Scientist: What is the target?

Colleague: A DUF1902 domain-containing protein from Gammaproteobacteria. The site spans an acidic helix, neighbouring strands and loops, and the chain's end.

Scientist: The target sequence is: MQIPTEVASSVGQPRLASVSEPRHRALTVQLTLEPQRPRSRKPHQARTVIEAHCLKPFEMEQQNNGDYHIEVPATSDEQLDEMMDDLIDETHRIASDKACWVETLITDPATGQAWD

The starting minibinder is: MADPRRRFRTRLLKAIFRARYDQLWELLRALGVSSEELEAFRRKFFRFYYLFYRLYRRLRRAARRRRRKRA

The predicted pose of the binder on its target:
């Protein structure tokens, strides 16, 4: 039924050591949505969809200042780059469907790395 | 140190598209286009912006990959 689909692990080889377990990266997401009109409810609608489709899969927790904390299981910096770029792309798709301007800034506070 | 050029470029792209959108919206309104036609224009414009921004991000990802490999 369900099988672990890890990359093939092999016994003890230091040269190729280390391809490995996902590490959960603790990241902060700042999400700004702007409507064309001041009284539009579209940014609230877009935010709700973004939370459900983009952020909740990463154990989302909203902080007091309105930013989001997420946990991303990446096995490498290259995978993290791809995952964060894809996340941002999806936030832009959702915002565009609602005709909202969006800025999505993702920051790794441990390293200072950022995606936007 | 944060890279202010990265944030500047992203915000510059948004500002350019926003100014063009505002200009075209006002022109269409002045020409008397219906509310339904204005909404269709809004949806098409934001779709074009999304596709352009996705292309921009794919180019940035490719550039980061090049830097990581260190020519």
């Amino acid at each position: 039924m369900q099988i672990p689909t890890e990359v093939a692990s092999s016994v003890g080889q230091p040269r190729l050591a280390s391809v490995s377990e996902p590490r959960h990266r603790a990241l902060t997401v700042q999400l700004t949505l702007e409507p064309q009109r001041p009284r539009s409810r579209k940014p609230h609608q877009a935010r709700t969809v973004i939370e459900a489709h983009c952020l909740k899969p990463f154990e989302m927790e909203q902080q007091n200042n309105g930013d989001y904390h997420i946990e991303v299981p990446a096995t490498s910096d290259e995978q993290l780059d791809e995952m964060m770029d894809d996340l941002i792309d999806e936030t832009h798709r959702i915002a565009s469907d609602k005709a909202c301007w969006v800025e999505t800034l993702i920051t790794d506070p441990a390293t200072g790395q950022a995606w936007d | 140190m944060a890279d202010p050029r990265r944030r500047f470029r992203t915000r510059l792209l948004k500002a350019i598209f926003r100014a063009r959108y505002d200009q075209l919206w006002e022109l269409l309104r002045a020409l008397g286009v219906s509310s339904e036609e204005l909404e269709a224009f809004r949806r098409k414009f934001f779709r074009f912006y999304y596709l352009f921004y996705r292309l921009y991000r794919r180019l940035r990802r490719a550039a980061r990959r090049r830097r990581r490999k260190r020519a």

How do they meet?

Colleague: The binder's first helix lies mainly against the target's strands, around W101 and E103, while its second follows the acidic helix. All structures and outcomes here are computed predictions, with no experimental check. Each candidate alters the template, the best binder so far.

Scientist: What do Y53F and R57L do in the second helix?

Colleague: They are predicted to be damaging, so the template stays. Binder R57 forms salt bridges with target D85 and D89, which leucine cannot, and F53 only grazes target H92, where tyrosine rested. Either loss could matter.

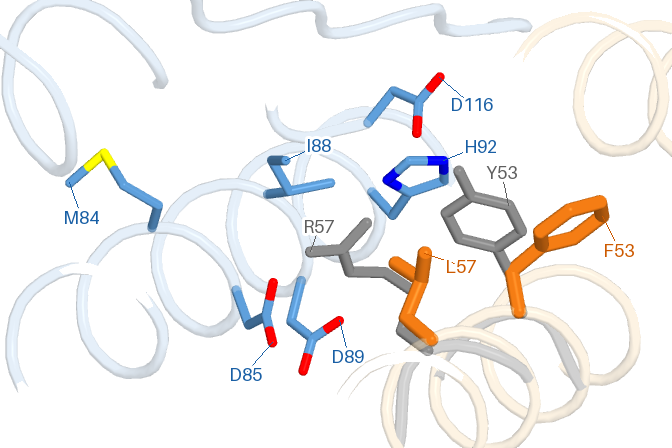
R57L and Y53F near target D85, I88, D89 and H92, with old side chains gray, new ones orange and target residues blue. Dashes in these pictures mark polar contacts in a single prediction; the description keeps to bonds found in a majority of the models.

Scientist: And R42D with R57T, in the same helix?

Colleague: The modelled interface improves, making this the template. Binder R42 sits near target R37, so aspartate plausibly relieves repulsion while still hydrogen-bonding to target Q36. T57 trades arginine's salt bridges for a hydrogen bond to target D89, which binder R61 now pairs with too.

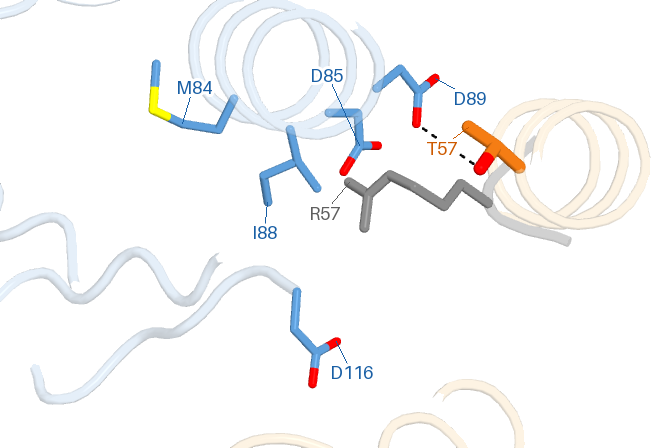
R57T beside target D85, I88 and D89.

Scientist: What about K14L and Y50L, one in each helix?

Colleague: This candidate is predicted to be damaging and is dropped. L14 still lies against target W101 and E103 but lacks lysine's salt bridge to E103. L50 keeps target H92 and S96 but loses R93. Charge and reach may both count.

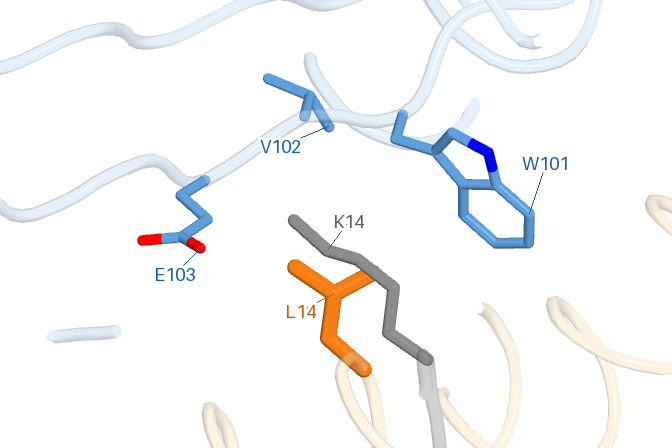
K14L beside target W101 and E103.

Scientist: How do D42L and R65K fare?

Colleague: The modelled interface deteriorates sharply, with no reliable placement of the binder. Leucine cannot make D42's hydrogen bond to target Q36, while binder R65 only brushes target E82. That points tentatively to position 42. The template stands.

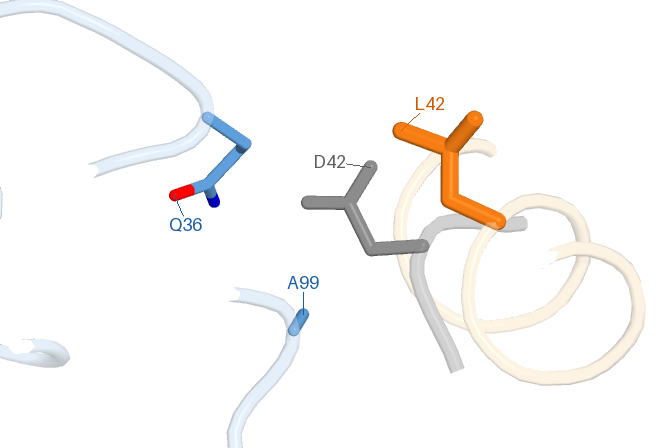
D42L, overlaid on the earlier pose, near target Q36 and A99.

Scientist: Suppose we combine Y21R, in the first helix, with Y53F?

Colleague: That is predicted to be advantageous, and both carry forward. R21 lies against target Q36 and W101, as tyrosine did. F53 gives up a hydrogen bond to target H92 and contact with D89, but rests on H92 and I88, a plausible fit for a nonpolar ring. Binder T10 also gains a hydrogen bond to target D116. Neither replacement can take sole credit.

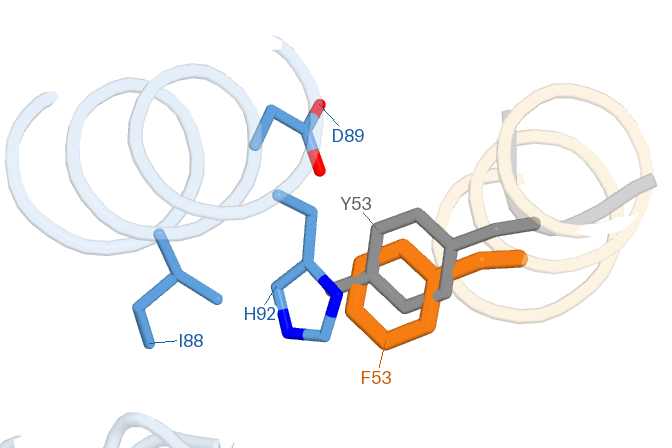
Y53F beside target I88, D89 and H92.

Scientist: What happens with Y50F and R60H?

Colleague: The modelled interface deteriorates, so neither is kept. F50 preserves tyrosine's contacts with target H92 and R93. H60, shorter and mostly neutral, loses arginine's salt bridge and backbone hydrogen bond to target D116, and binder T10's bond there goes too. Position 60 seems the likelier cause.

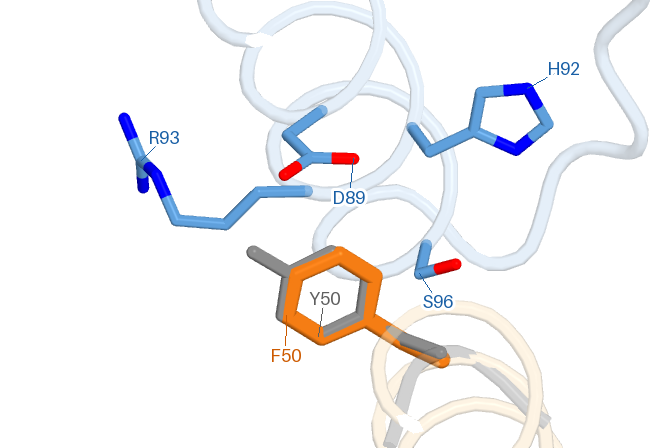
Y50F beside target H92 and R93.

Scientist: And M1S, at the binder's tip, with T57L?

Colleague: The modelled interface improves, giving a new template. S1 just skims target Q113, where methionine had no lasting contact. T57 has no stable partner by now, whereas leucine lies against target D85 and D89. Binder R7 and R60 gain salt bridges to target D116 and D85 respectively, although R11 loses target E103. Leucine 57 also appeared in the first candidate, so its value may depend on its surroundings.

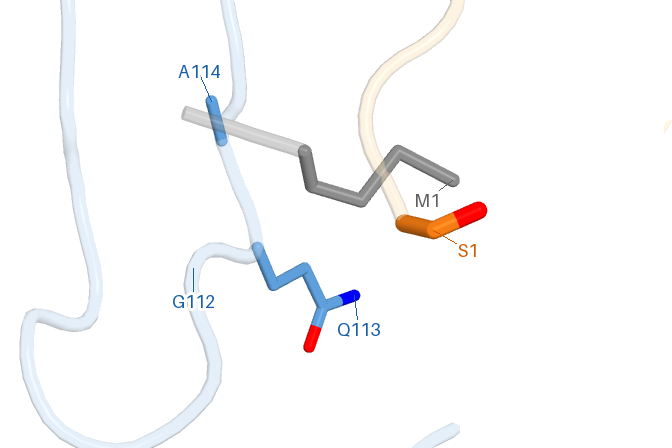
M1S near target G112, Q113 and A114.

Scientist: What about R21N and W25H in the first helix?

Colleague: They are predicted to be severely damaging, leaving the binding pose uncertain and the template unchanged. Binder R21 hydrogen-bonds to target Q36's backbone and lies on W101, while binder W25 rests against target R37. Smaller side chains may fall short of both.

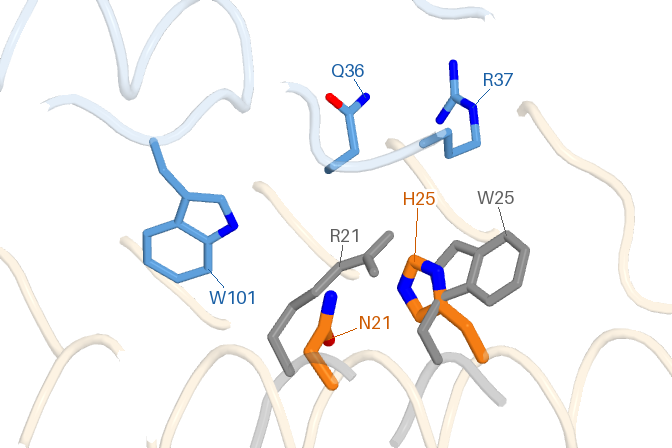
R21N and W25H, overlaid on the earlier pose, near target Q36, R37 and W101.

Scientist: And R21N with R65E?

Colleague: Again the modelled interface deteriorates greatly, without a dependable pose, and the candidate is discarded. Besides shortening position 21, it puts a negative charge where binder R65 pairs with target E82, probably turning attraction into repulsion.

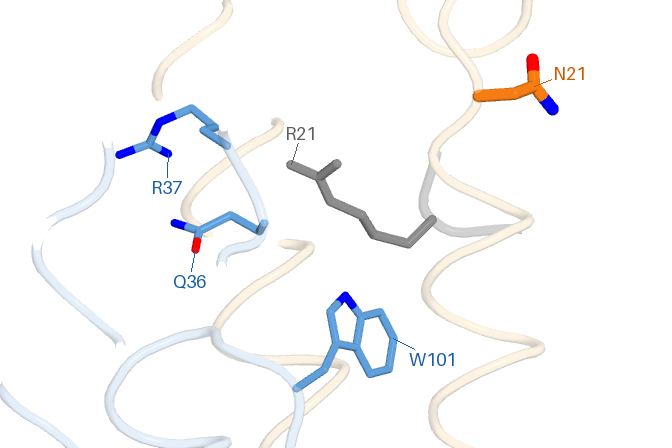
R21N, overlaid on the earlier pose, near target Q36, R37 and W101.

Scientist: How about R21M with F45V?

Colleague: The prediction is heavily damaging, so we keep the template. Methionine still touches target Q36 but loses the backbone hydrogen bond and W101. Valine loses F45's faint touch on W101. New salt bridges from binder R11 to target E103 and binder D22 to target R37 apparently cannot offset this and other lost contacts.

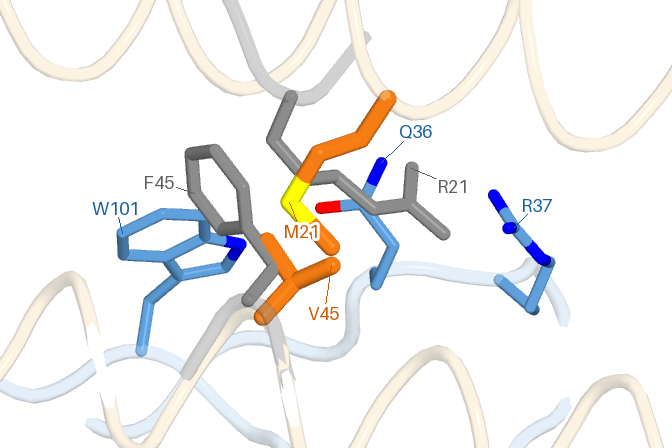
R21M and F45V near target Q36, R37 and W101.

Scientist: What does R21N do alongside R61K?

Colleague: The modelled interface deteriorates drastically, no trustworthy pose emerges, and the template remains. Binder R61 bridges target E82, D85 and D86; lysine keeps the charge but lacks arginine's broad hydrogen-bonding head. R21N recurs in strongly damaging candidates, though never alone.

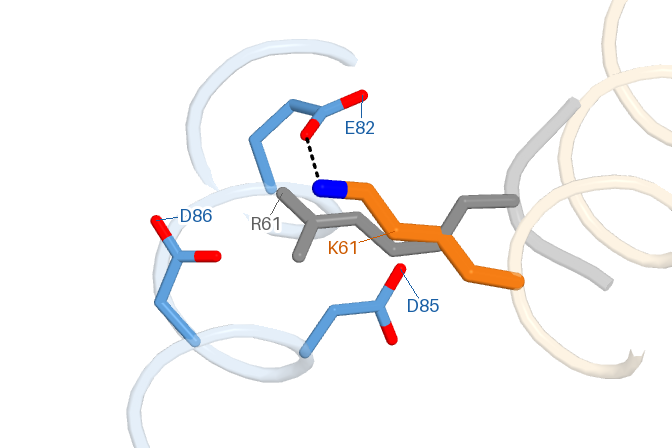
R61K beside target E82, D85 and D86.

Scientist: And R61K with Y49Q?

Colleague: This pair is predicted to be very damaging and is set aside. K61 only grazes target D85 and D86, without arginine's salt bridges, suggesting charge alone is insufficient. Q49 loses tyrosine's contact with target W101, and binder F17 comes away from that ring too.

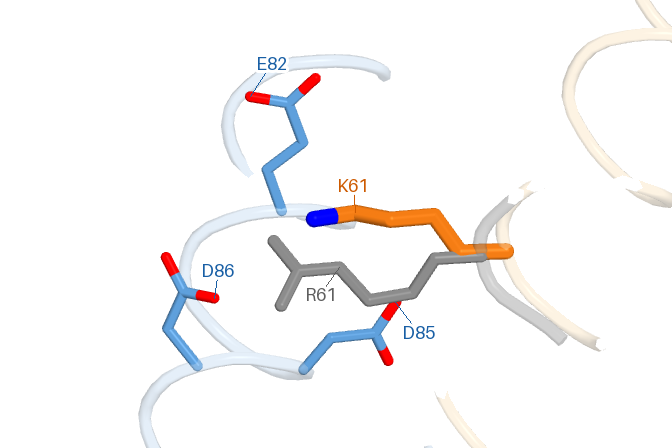
R61K near target E82, D85 and D86.

Scientist: What comes of R60W and R61E?

Colleague: A steep deterioration of the modelled interface, with no credible pose, so the template holds. Tryptophan cannot replace R60's salt bridge to target D85, and E61 would face the acids that R61 attracts, probably repelling them.

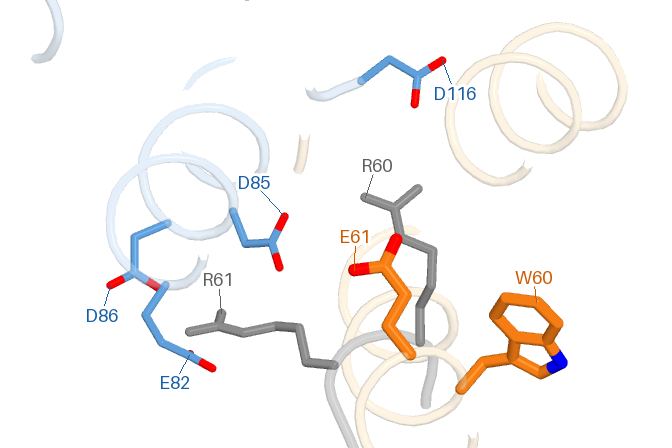
R60W and R61E, overlaid on the earlier pose, near target E82, D85, D86 and D116.

Scientist: How do F45Y and F53D compare?

Colleague: They are predicted to be highly damaging and are not retained; the binder's placement becomes unreliable. Binder F45 hardly meets target W101, and tyrosine adds only a hydroxyl. Aspartate seems more disruptive, replacing F53's ring on target I88 and H92 with a negative charge beside an acidic helix.

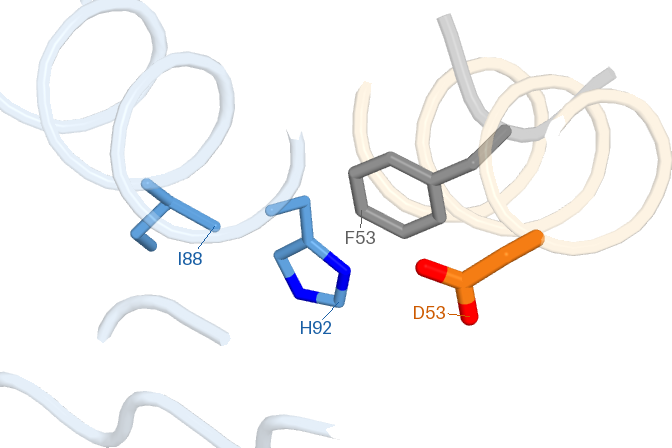
F53D beside target I88 and H92.

Scientist: What about F46Y and R60Q?

Colleague: The modelled interface deteriorates markedly, the pose is unresolved, and neither carries forward. Binder F46 nestles among target Q36, S96, A99, C100 and W101, where a hydroxyl might not fit. Neutral glutamine also forfeits R60's salt bridge to target D85.

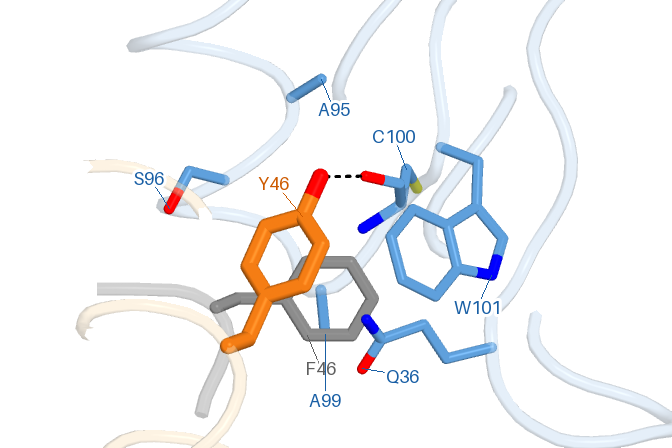
F46Y among target Q36, S96, A99, C100 and W101.

Scientist: And R7S with R65K?

Colleague: The pair is predicted to be strongly damaging, with no convincing pose, so the template stays. Binder R7 lies along target L105 and pairs with D116; serine has neither that reach nor that charge. K65 could still attract R65's partner, target E82, though both candidates containing it fare badly.

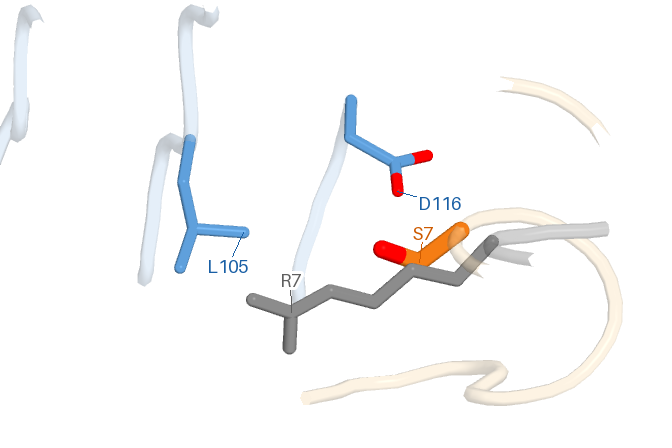
R7S, overlaid on the earlier pose, near target L105 and D116.

Scientist: What happens with F53W and R65L?

Colleague: The modelled interface deteriorates substantially, its pose is doubtful, and the candidate is dropped. Tryptophan may be too bulky for F53's place against target I88 and H92, while leucine removes R65's salt bridge to target E82.

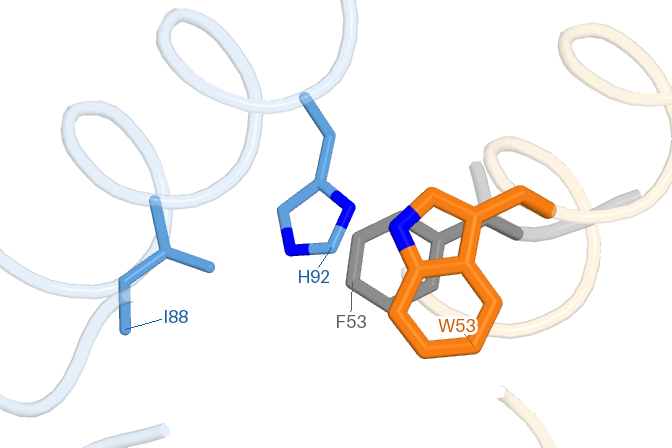
F53W, overlaid on the earlier pose, near target I88 and H92.

Scientist: And D42Y with R61Y?

Colleague: They are predicted to be severely damaging, with no settled pose, and the template is unchanged. A large ring may crowd target Q36 where binder D42 rests, and Y61 cannot make arginine's salt bridges to target E82, D85 and D86.

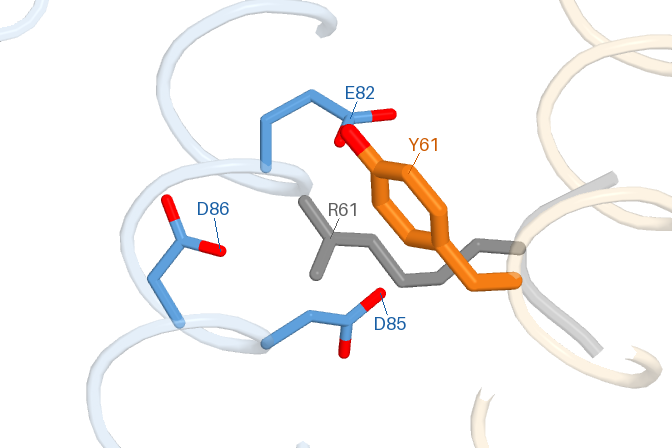
R61Y, overlaid on the earlier pose, near target E82, D85 and D86.

Scientist: Which design is best overall?

Colleague: The seventh candidate, carrying M1S, Y21R, R42D, Y53F and R57L. It is predicted to be far better than the start, with a confidently modelled interface. Its sequence is: SADPRRRFRTRLLKAIFRARRDQLWELLRALGVSSEELEAFDRKFFRFYYLFFRLYLRLRRAARRRRRKRA

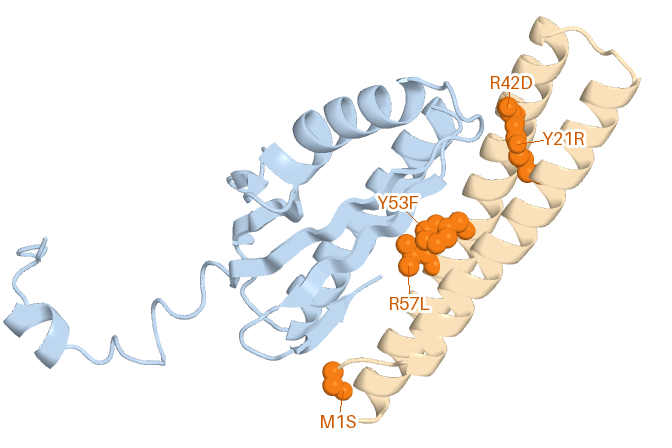
The final complex, with the target pale blue, the binder pale orange and side chains differing from the start as orange spheres.

Scientist: What does this target want from a binder?

Colleague: The replacements come in pairs, so individual preferences are inferences. The predictions favor arginines at binder positions 60, 61, 64, 65 and 68 along the target's acidic helix, and at 6 and 7 beside target D116. Binder K14 and R18 supply positive charge for target E103 and E34.

They also favor aromatic rings at binder 17, 46 and 49 around target W101, and at 50 and 53 against target H92, with leucine at 57 in this setting. Binder position 21 suits a long hydrogen-bonding side chain spanning target Q36 and W101, and 42 a small acidic one near target Q36 and R37.

They disfavor acids facing the acidic helix, lysine in place of binder R61, asparagine or methionine at 21, large hydrophobic residues at 42, and extra bulk at 46 or 53.